The target was a putative thioesterase domain-containing protein from Alteromonadales.

Target sequence: MQNDYQQWLQSLQTTWHDTIPMSRFMGLRTLNFDGSCLTTEAELAPNNLNLHQTMFAGSIYTQCTLTGWGLVWMQLKQQHLQGDIVLAHGDIRYLRPVTDAKPLAAASVKASGLSSISTPLPSKLELTIEVNLLSKDASAAKFIGRYVVLKPKY

Starting minibinder sequence: DEDDDRNRQSLEVVIEIDKDMTLDKILSIIFFAAAFVDLNMRNVDEVRMTVDIFEDEDGKLYLRVRIEIDFRDDDD

Computed backbone of the complex, before any changes:
């Protein structure tokens, strides 16, 4: 339901800000979720800049990783599943400097076992998420994350 | 025409972590490793960073951050 998406976006943002101080430091915010794609934005302020006045690579990685994590979280909400989300492997390609005032990242599922699950979550489930972080309407960084979803304290 | 690795440089950091380490702490470690990423360096073509969590035979966990920098040749 569309009202659920807006509530989930707010819950995700609050969860990040309350448990990951770096997300608050970066001004990371949820922007939109359409059922398949999650978008986020950050703020390019002095605390996120490198010596060349472009977005610090660590901030780029963090925005990409958390946007992917958030998409997995959204998938679990849609499937009425619970689990601990762990990033097992991250691969980021830094293609060009980021200069936008509010950099945008968009996450989508590249491969998933969740779309067909109608029973209790298995002990280990993997999703491969692609995230693109944009600068001037082009990919400035491309991230592939392999996330593992574990049963909480099974 | 020489066999030269000067078109690529790499850095790898491996740090033992414990099973209770939070995502926040893991991201903080990666954040500092990313300080070596600089797309404004002369002739940088691409930077790739990979991050893995792996376990040795004794059950100890590690975080591995690998950074690879590809430099563009001046020949167009």
């Amino acid at each position: 339901m569309q009202n659920d998406y807006q509530q989930w976006l707010q819950s995700l943002q609050t969860t990040w800000h309350d448990t990951i101080p770096m997300s608050r430091f970066m001004g990371l915010r949820t922007l939109n979720f359409d059922g398949s794609c999650l978008t986020t934005e950050a703020e390019l302020a002095p605390n996120n800049l490198n010596l060349h006045q472009t977005m610090f690579a660590g901030s780029i990685y963090t925005q990409c990783t958390l946007t992917g994590w958030g998409l997995v979280w959204m998938q679990l909400k849609q499937q009425h599943l619970q689990g601990d989300i762990v990033l097992a492997h991250g691969d980021i390609r830094y293609l060009r400097p980021v200069t936008d005032a509010k950099p945008l990242a968009a996450a989508s599922v590249k491969a998933s076992g969740l779309s067909s699950i109608s029973t209790p979550l298995p002990s280990k489930l993997e999703l491969t998420i692609e995230v693109n972080l944009l600068s001037k309407d082009a990919s400035a960084a491309k991230f592939i994350g392999r996330y593992v979803v574990l049963k909480p304290k099974y | 025409d020489e066999d030269d690795d000067r078109n690529r440089q790499s850095l790898e950091v491996v740090i033992e972590i414990d099973k209770d380490m939070t995502l926040d702490k893991i991201l903080s470690i990666i954040f500092f490793a990313a300080a070596f990423v600089d797309l404004n360096m002369r002739n940088v073509d691409e930077v790739r960073m990979t991050v893995d969590i792996f376990e040795d035979e004794d059950g100890k966990l590690y975080l591995r951050v690998r950074i690879e920098i590809d430099f563009r040749d001046d020949d167009d």

All structures and binding outcomes described here were predictions, with no experimental measurements behind them.

The first step put valine in place of both Ile30 and Phe32 in the binder's helix. Predicted affinity improved, and this variant became the working design. Val30 kept isoleucine's contact with target Tyr61, position 32 had no stable contact before or after, and binder Leu27 gained packing against target Thr62. Neither substitution could be credited alone.

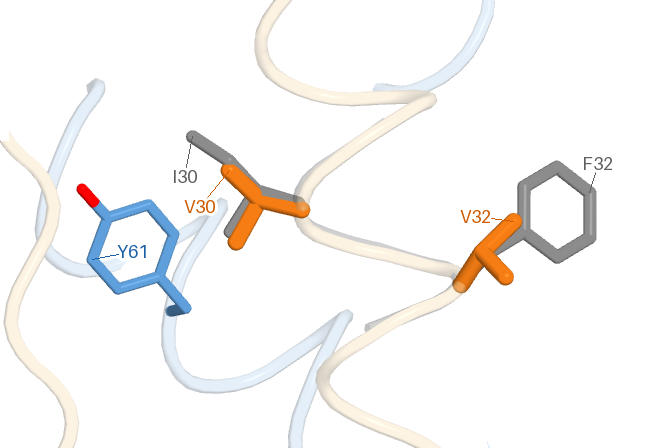
Valine in place of Ile30 and Phe32, with target Tyr61; old side chains are gray, new ones orange and target residues blue. In every panel, a dashed line is a polar contact in that particular model; the description keeps to bonds found in a majority of the models.

The second step placed leucine in place of Asp38 and aspartate in place of Glu55. Judged against the working design, the modelled hold was far looser, and both were discarded. Leucine could not reproduce Asp38's hydrogen bond to target His52, a plausible cause, although position 55 also left target Pro120 and binder Leu39 lost its packing on target Leu95 through Pro97.

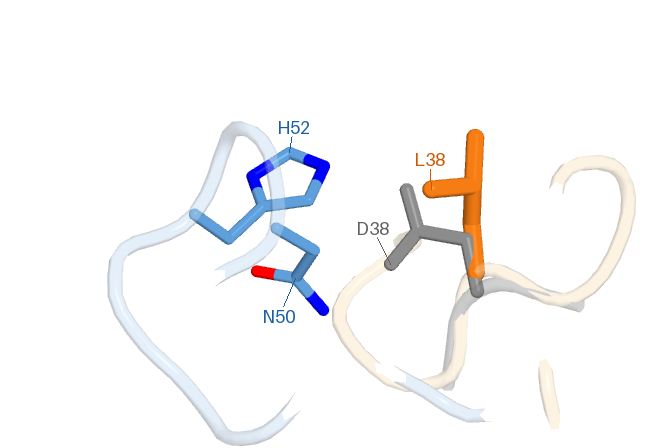
Leucine in place of Asp38, with target Asn50 and His52.

Serine in place of Phe31 appeared to improve predicted binding and was retained. The phenylalanine had lain against target Met22, Phe56, Gly58 and Ser59, whereas serine reached only Phe56, and binder Ala35 loosened from that residue. Fewer contacts did not explain the gain, though the ring may have crowded the site.

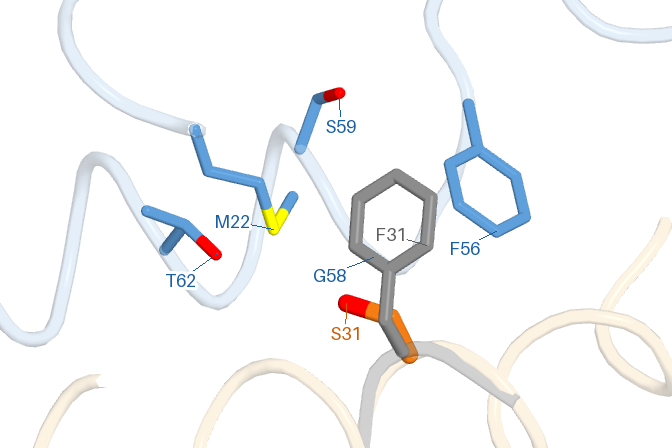
Serine in place of Phe31, with target Met22, Phe56, Gly58, Ser59 and Thr62.

Swapped into the working design, histidine in place of Ser31 and threonine in place of Val37 impaired computed binding and were dropped. Histidine restored the former ring's contacts, perhaps with the same crowding. The more polar threonine left target Tyr94 and only grazed Ala57, and binder Asp38 lost its hydrogen bond to target His52.

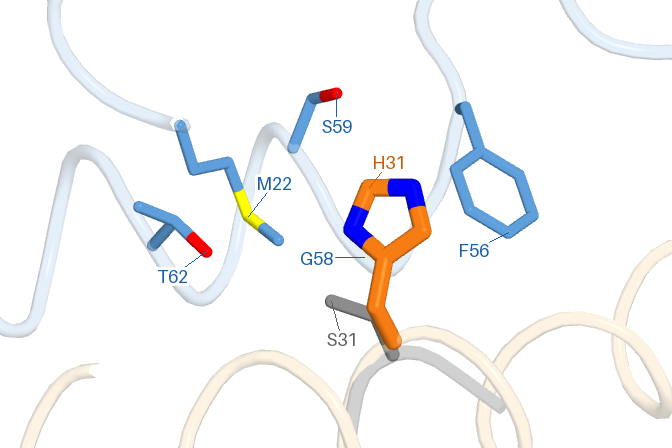
Histidine in place of Ser31, with target Met22, Phe56, Gly58, Ser59 and Thr62.

The model suggested that isoleucine in place of Ala35, with aspartate in place of Glu46, enhanced recognition, and both were carried forward. Isoleucine packed against target Phe56, which alanine had only brushed, and Asp46 formed a salt bridge with target Arg93, by then scarcely touched by the glutamate. Binder Asp38 gained a hydrogen bond to target Asn50 and now bonded to His52 through backbone, while binder Leu39 lost some packing.

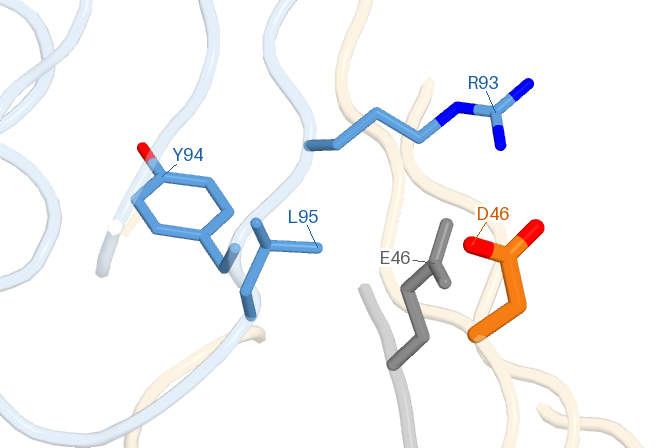
Aspartate in place of Glu46, with target Arg93, Tyr94 and Leu95.

The variant with lysine in place of Arg42 and phenylalanine in place of Val47 was predicted to bind far worse and was set aside. Lys42, in a binder loop, newly contacted target His52, and Phe47 kept valine's backbone hydrogen bonding and packing with target Tyr94. These contacts offered no explanation for the drop.

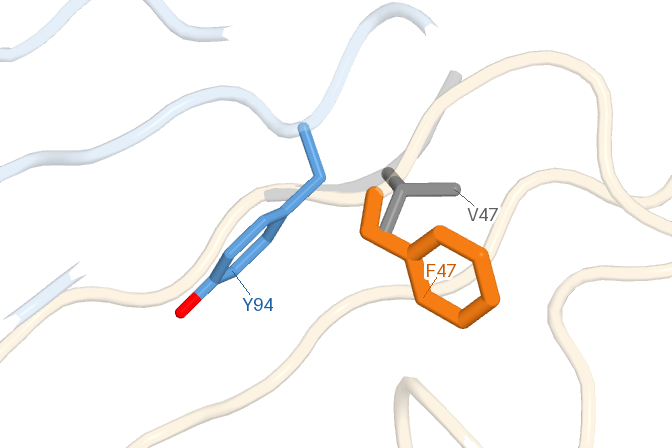
Phenylalanine in place of Val47, with target Tyr94.

Glutamine in place of Asp46 and leucine in place of Ile53 left predicted affinity essentially as it was, and neither was adopted. Leu53 preserved the strand's backbone pairing with target Ala88. Neutral glutamine gave up the salt bridge to target Arg93, suggesting that this charge pair was dispensable.

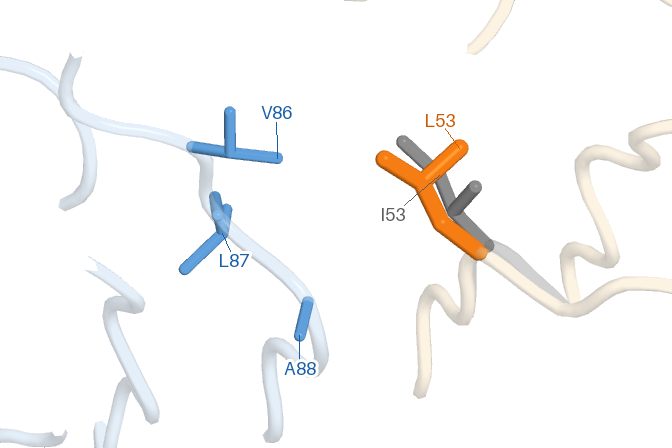
Leucine in place of Ile53, with target Val86, Leu87 and Ala88.

With methionine in place of Leu23, the modelled hold was neither firmer nor looser, so leucine stayed. The longer side chain kept the helix's contact with target Ile20 and also reached Trp69, without evident benefit.

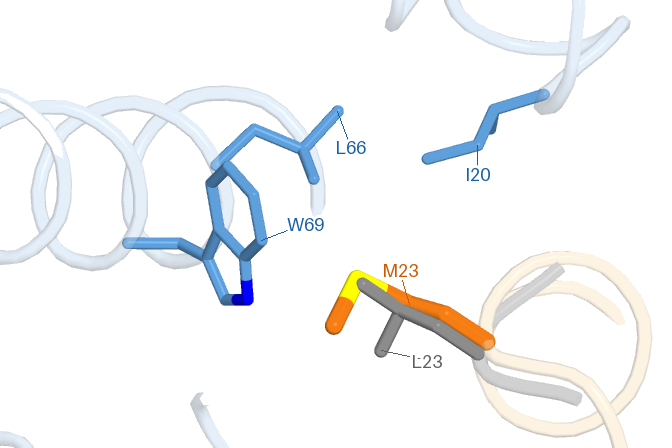
Methionine in place of Leu23, with target Ile20, Leu66 and Trp69.

Lysine in place of Ala34 and threonine in place of Asp46 appeared to impair predicted binding severely and were rejected. No reliable bound arrangement emerged, so new contacts could not be read. Because the bridge from Asp46 to target Arg93 had seemed dispensable, the likelier cause was a long, charged residue where alanine had fitted against target Ala57.

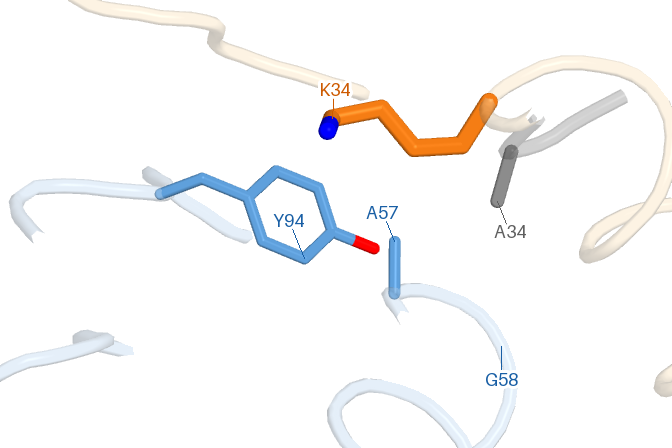
Lysine in place of Ala34, with target Ala57, Gly58 and Tyr94.

Introduced into the working design, isoleucine in place of Asp52 did not appreciably alter computed binding and was not kept. Nonpolar packing on target His89 replaced a hydrogen bond to it, while binder Arg48 and Thr50 lost their contacts with target Asp91. These polar interactions seemed replaceable.

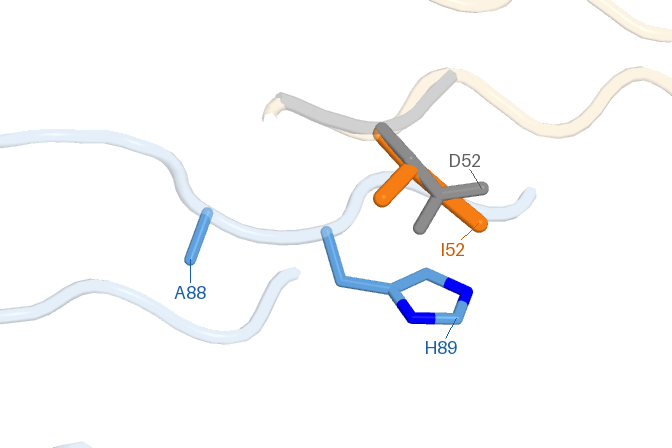
Isoleucine in place of Asp52, with target Ala88 and His89.

The model suggested that methionine in place of Ile35, with glutamine in place of Ile53, hindered recognition, and the pair was discarded. Methionine still lay against target Phe56, but Gln53 lost the backbone pairing with target Ala88 that isoleucine and leucine had supported. Binder Asp38 also lost its bonds to target Asn50 and His52, so either site could have been responsible.

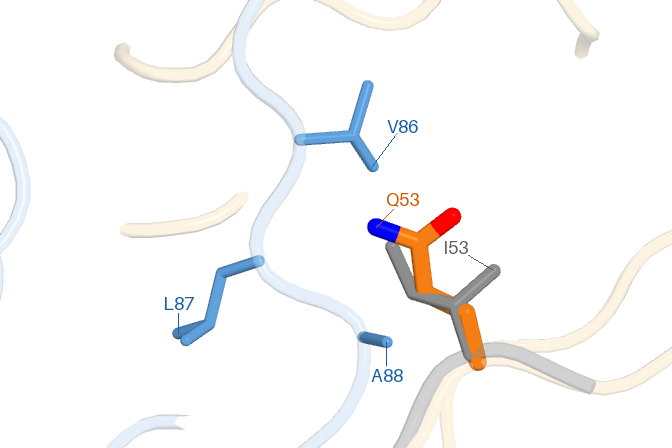
Glutamine in place of Ile53, with target Val86, Leu87 and Ala88.

The variant with glutamate in place of Ala34 was expected to bind far worse, and alanine was retained. Glutamate extended beyond target Ala57 to Phe56 and Gly58 and hydrogen-bonded to Tyr94, but binder Leu23, Ile35 and Asp38 lost contacts with target Ile20, Phe56 and Asn50, respectively. Together with the lysine result, this suggested a site too tight for a long side chain of either charge.

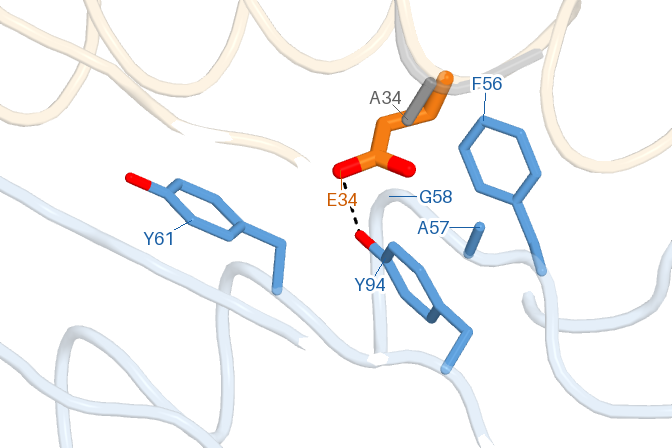
Glutamate in place of Ala34, with target Phe56, Ala57, Gly58, Tyr61 and Tyr94.

Isoleucine in place of Val37 left predicted affinity about the same and was not adopted. Both branched hydrophobic residues packed against target Ala57 and Tyr94, and the extra carbon found no new partner.

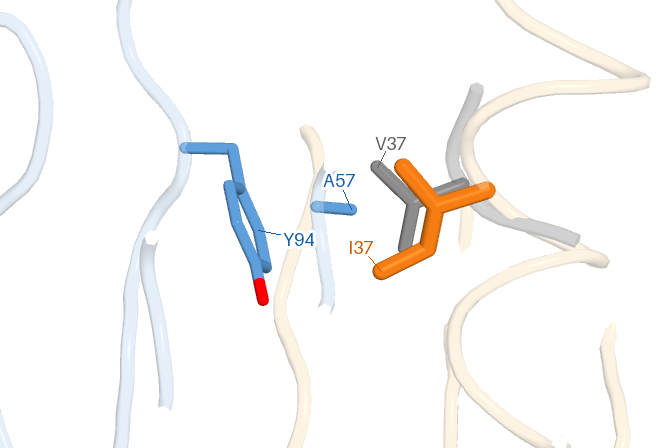
Isoleucine in place of Val37, with target Ala57 and Tyr94.

Against the working design, lysine in place of Ser28 gave a similar modelled hold, and serine stayed. Neither residue made lasting contact with the target, consistent with a peripheral position on the helix.

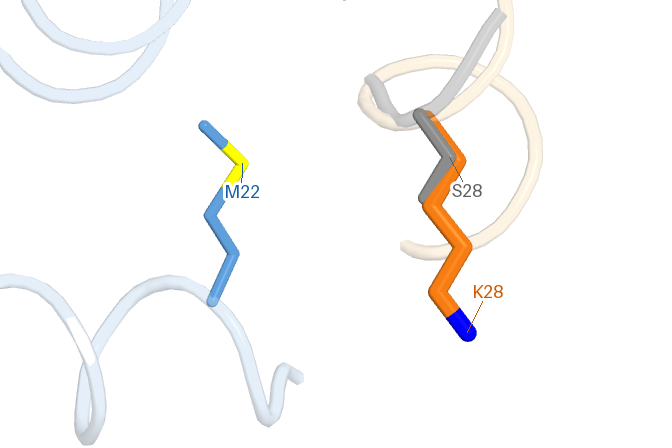
Lysine in place of Ser28, with target Met22.

Arginine in place of Ser28 and leucine in place of Val51 appeared to impair predicted binding and were dropped. Arg28 only grazed target Pro21. Leu51 kept the backbone pairing with target Gly90 but moved from Tyr61 toward Leu87 and His89, while binder Thr50 lost its contact with target His89. Since position 28 had tolerated lysine, leucine was the likelier cause.

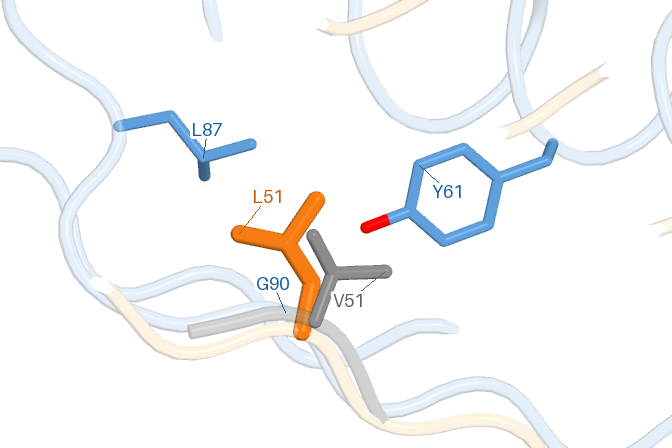
Leucine in place of Val51, with target Tyr61, Leu87 and Gly90.

Swapped in together, lysine in place of Val47 and glycine in place of Asp52 made little difference to computed binding and were not kept. Lys47 maintained both backbone pairing and packing with target Tyr94, presumably using its aliphatic stem. Glycine gave up the hydrogen bond to target His89, again suggesting that it mattered little.

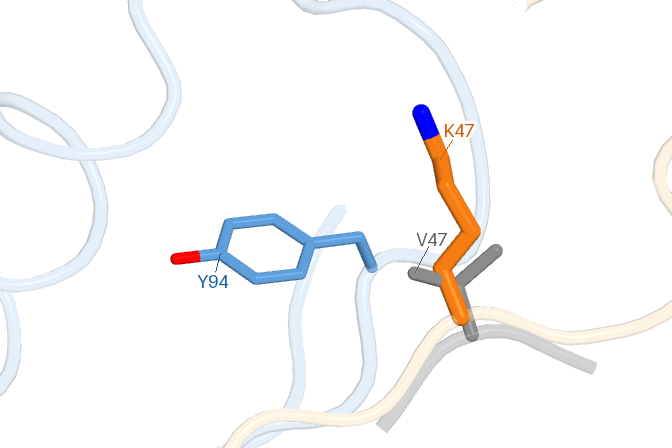
Lysine in place of Val47, with target Tyr94.

The best design was the one reached at the fifth step, carrying Val30, Ser31, Val32, Ile35 and Asp46. It was predicted to bind far better than the starting design, with a confidently modelled interface.

Final sequence: DEDDDRNRQSLEVVIEIDKDMTLDKILSIVSVAAIFVDLNMRNVDDVRMTVDIFEDEDGKLYLRVRIEIDFRDDDD

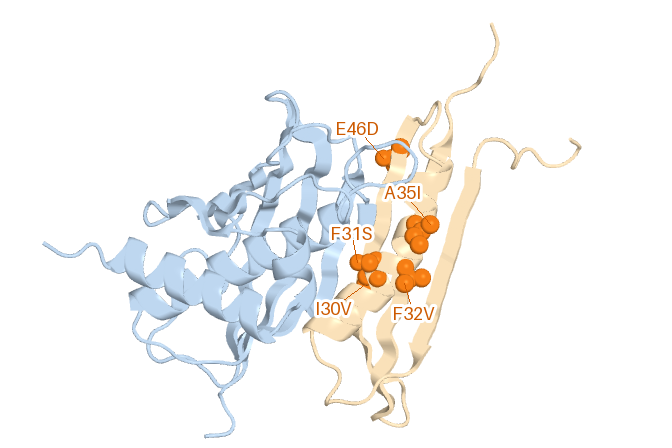
The final complex, with the target pale blue, the binder pale orange and side chains that differ from the start as orange spheres.

Overall, the predictions favored a binder that engaged this target with a strand and a helix. Binder residues 47, 49, 51 and 53 paired through their backbones with target Tyr94, Ile92, Gly90 and Ala88. Met49 and Val51 also packed against target Tyr61, and position 53 accepted either isoleucine or leucine. The polar contacts of binder positions 46 and 52 appeared optional.

Along the binder's helix, the favored design set hydrophobic Leu23 against target Ile20, and Leu27 and Val30 against target Tyr61. It had a small serine at 31 and isoleucine at 35 beside target Phe56, alanine at 34 against target Ala57, valine or isoleucine at 37 against target Ala57 and Tyr94, and a hydrogen-bonding aspartate at 38 near target Asn50 and His52.

The predictions argued most clearly against long, charged residues at binder position 34, and against restoring phenylalanine at 31. Histidine at 31, methionine at 35, threonine at 37, leucine at 38 or 51, phenylalanine at 47 and glutamine at 53 were disfavored less conclusively, since each was tested only alongside another substitution.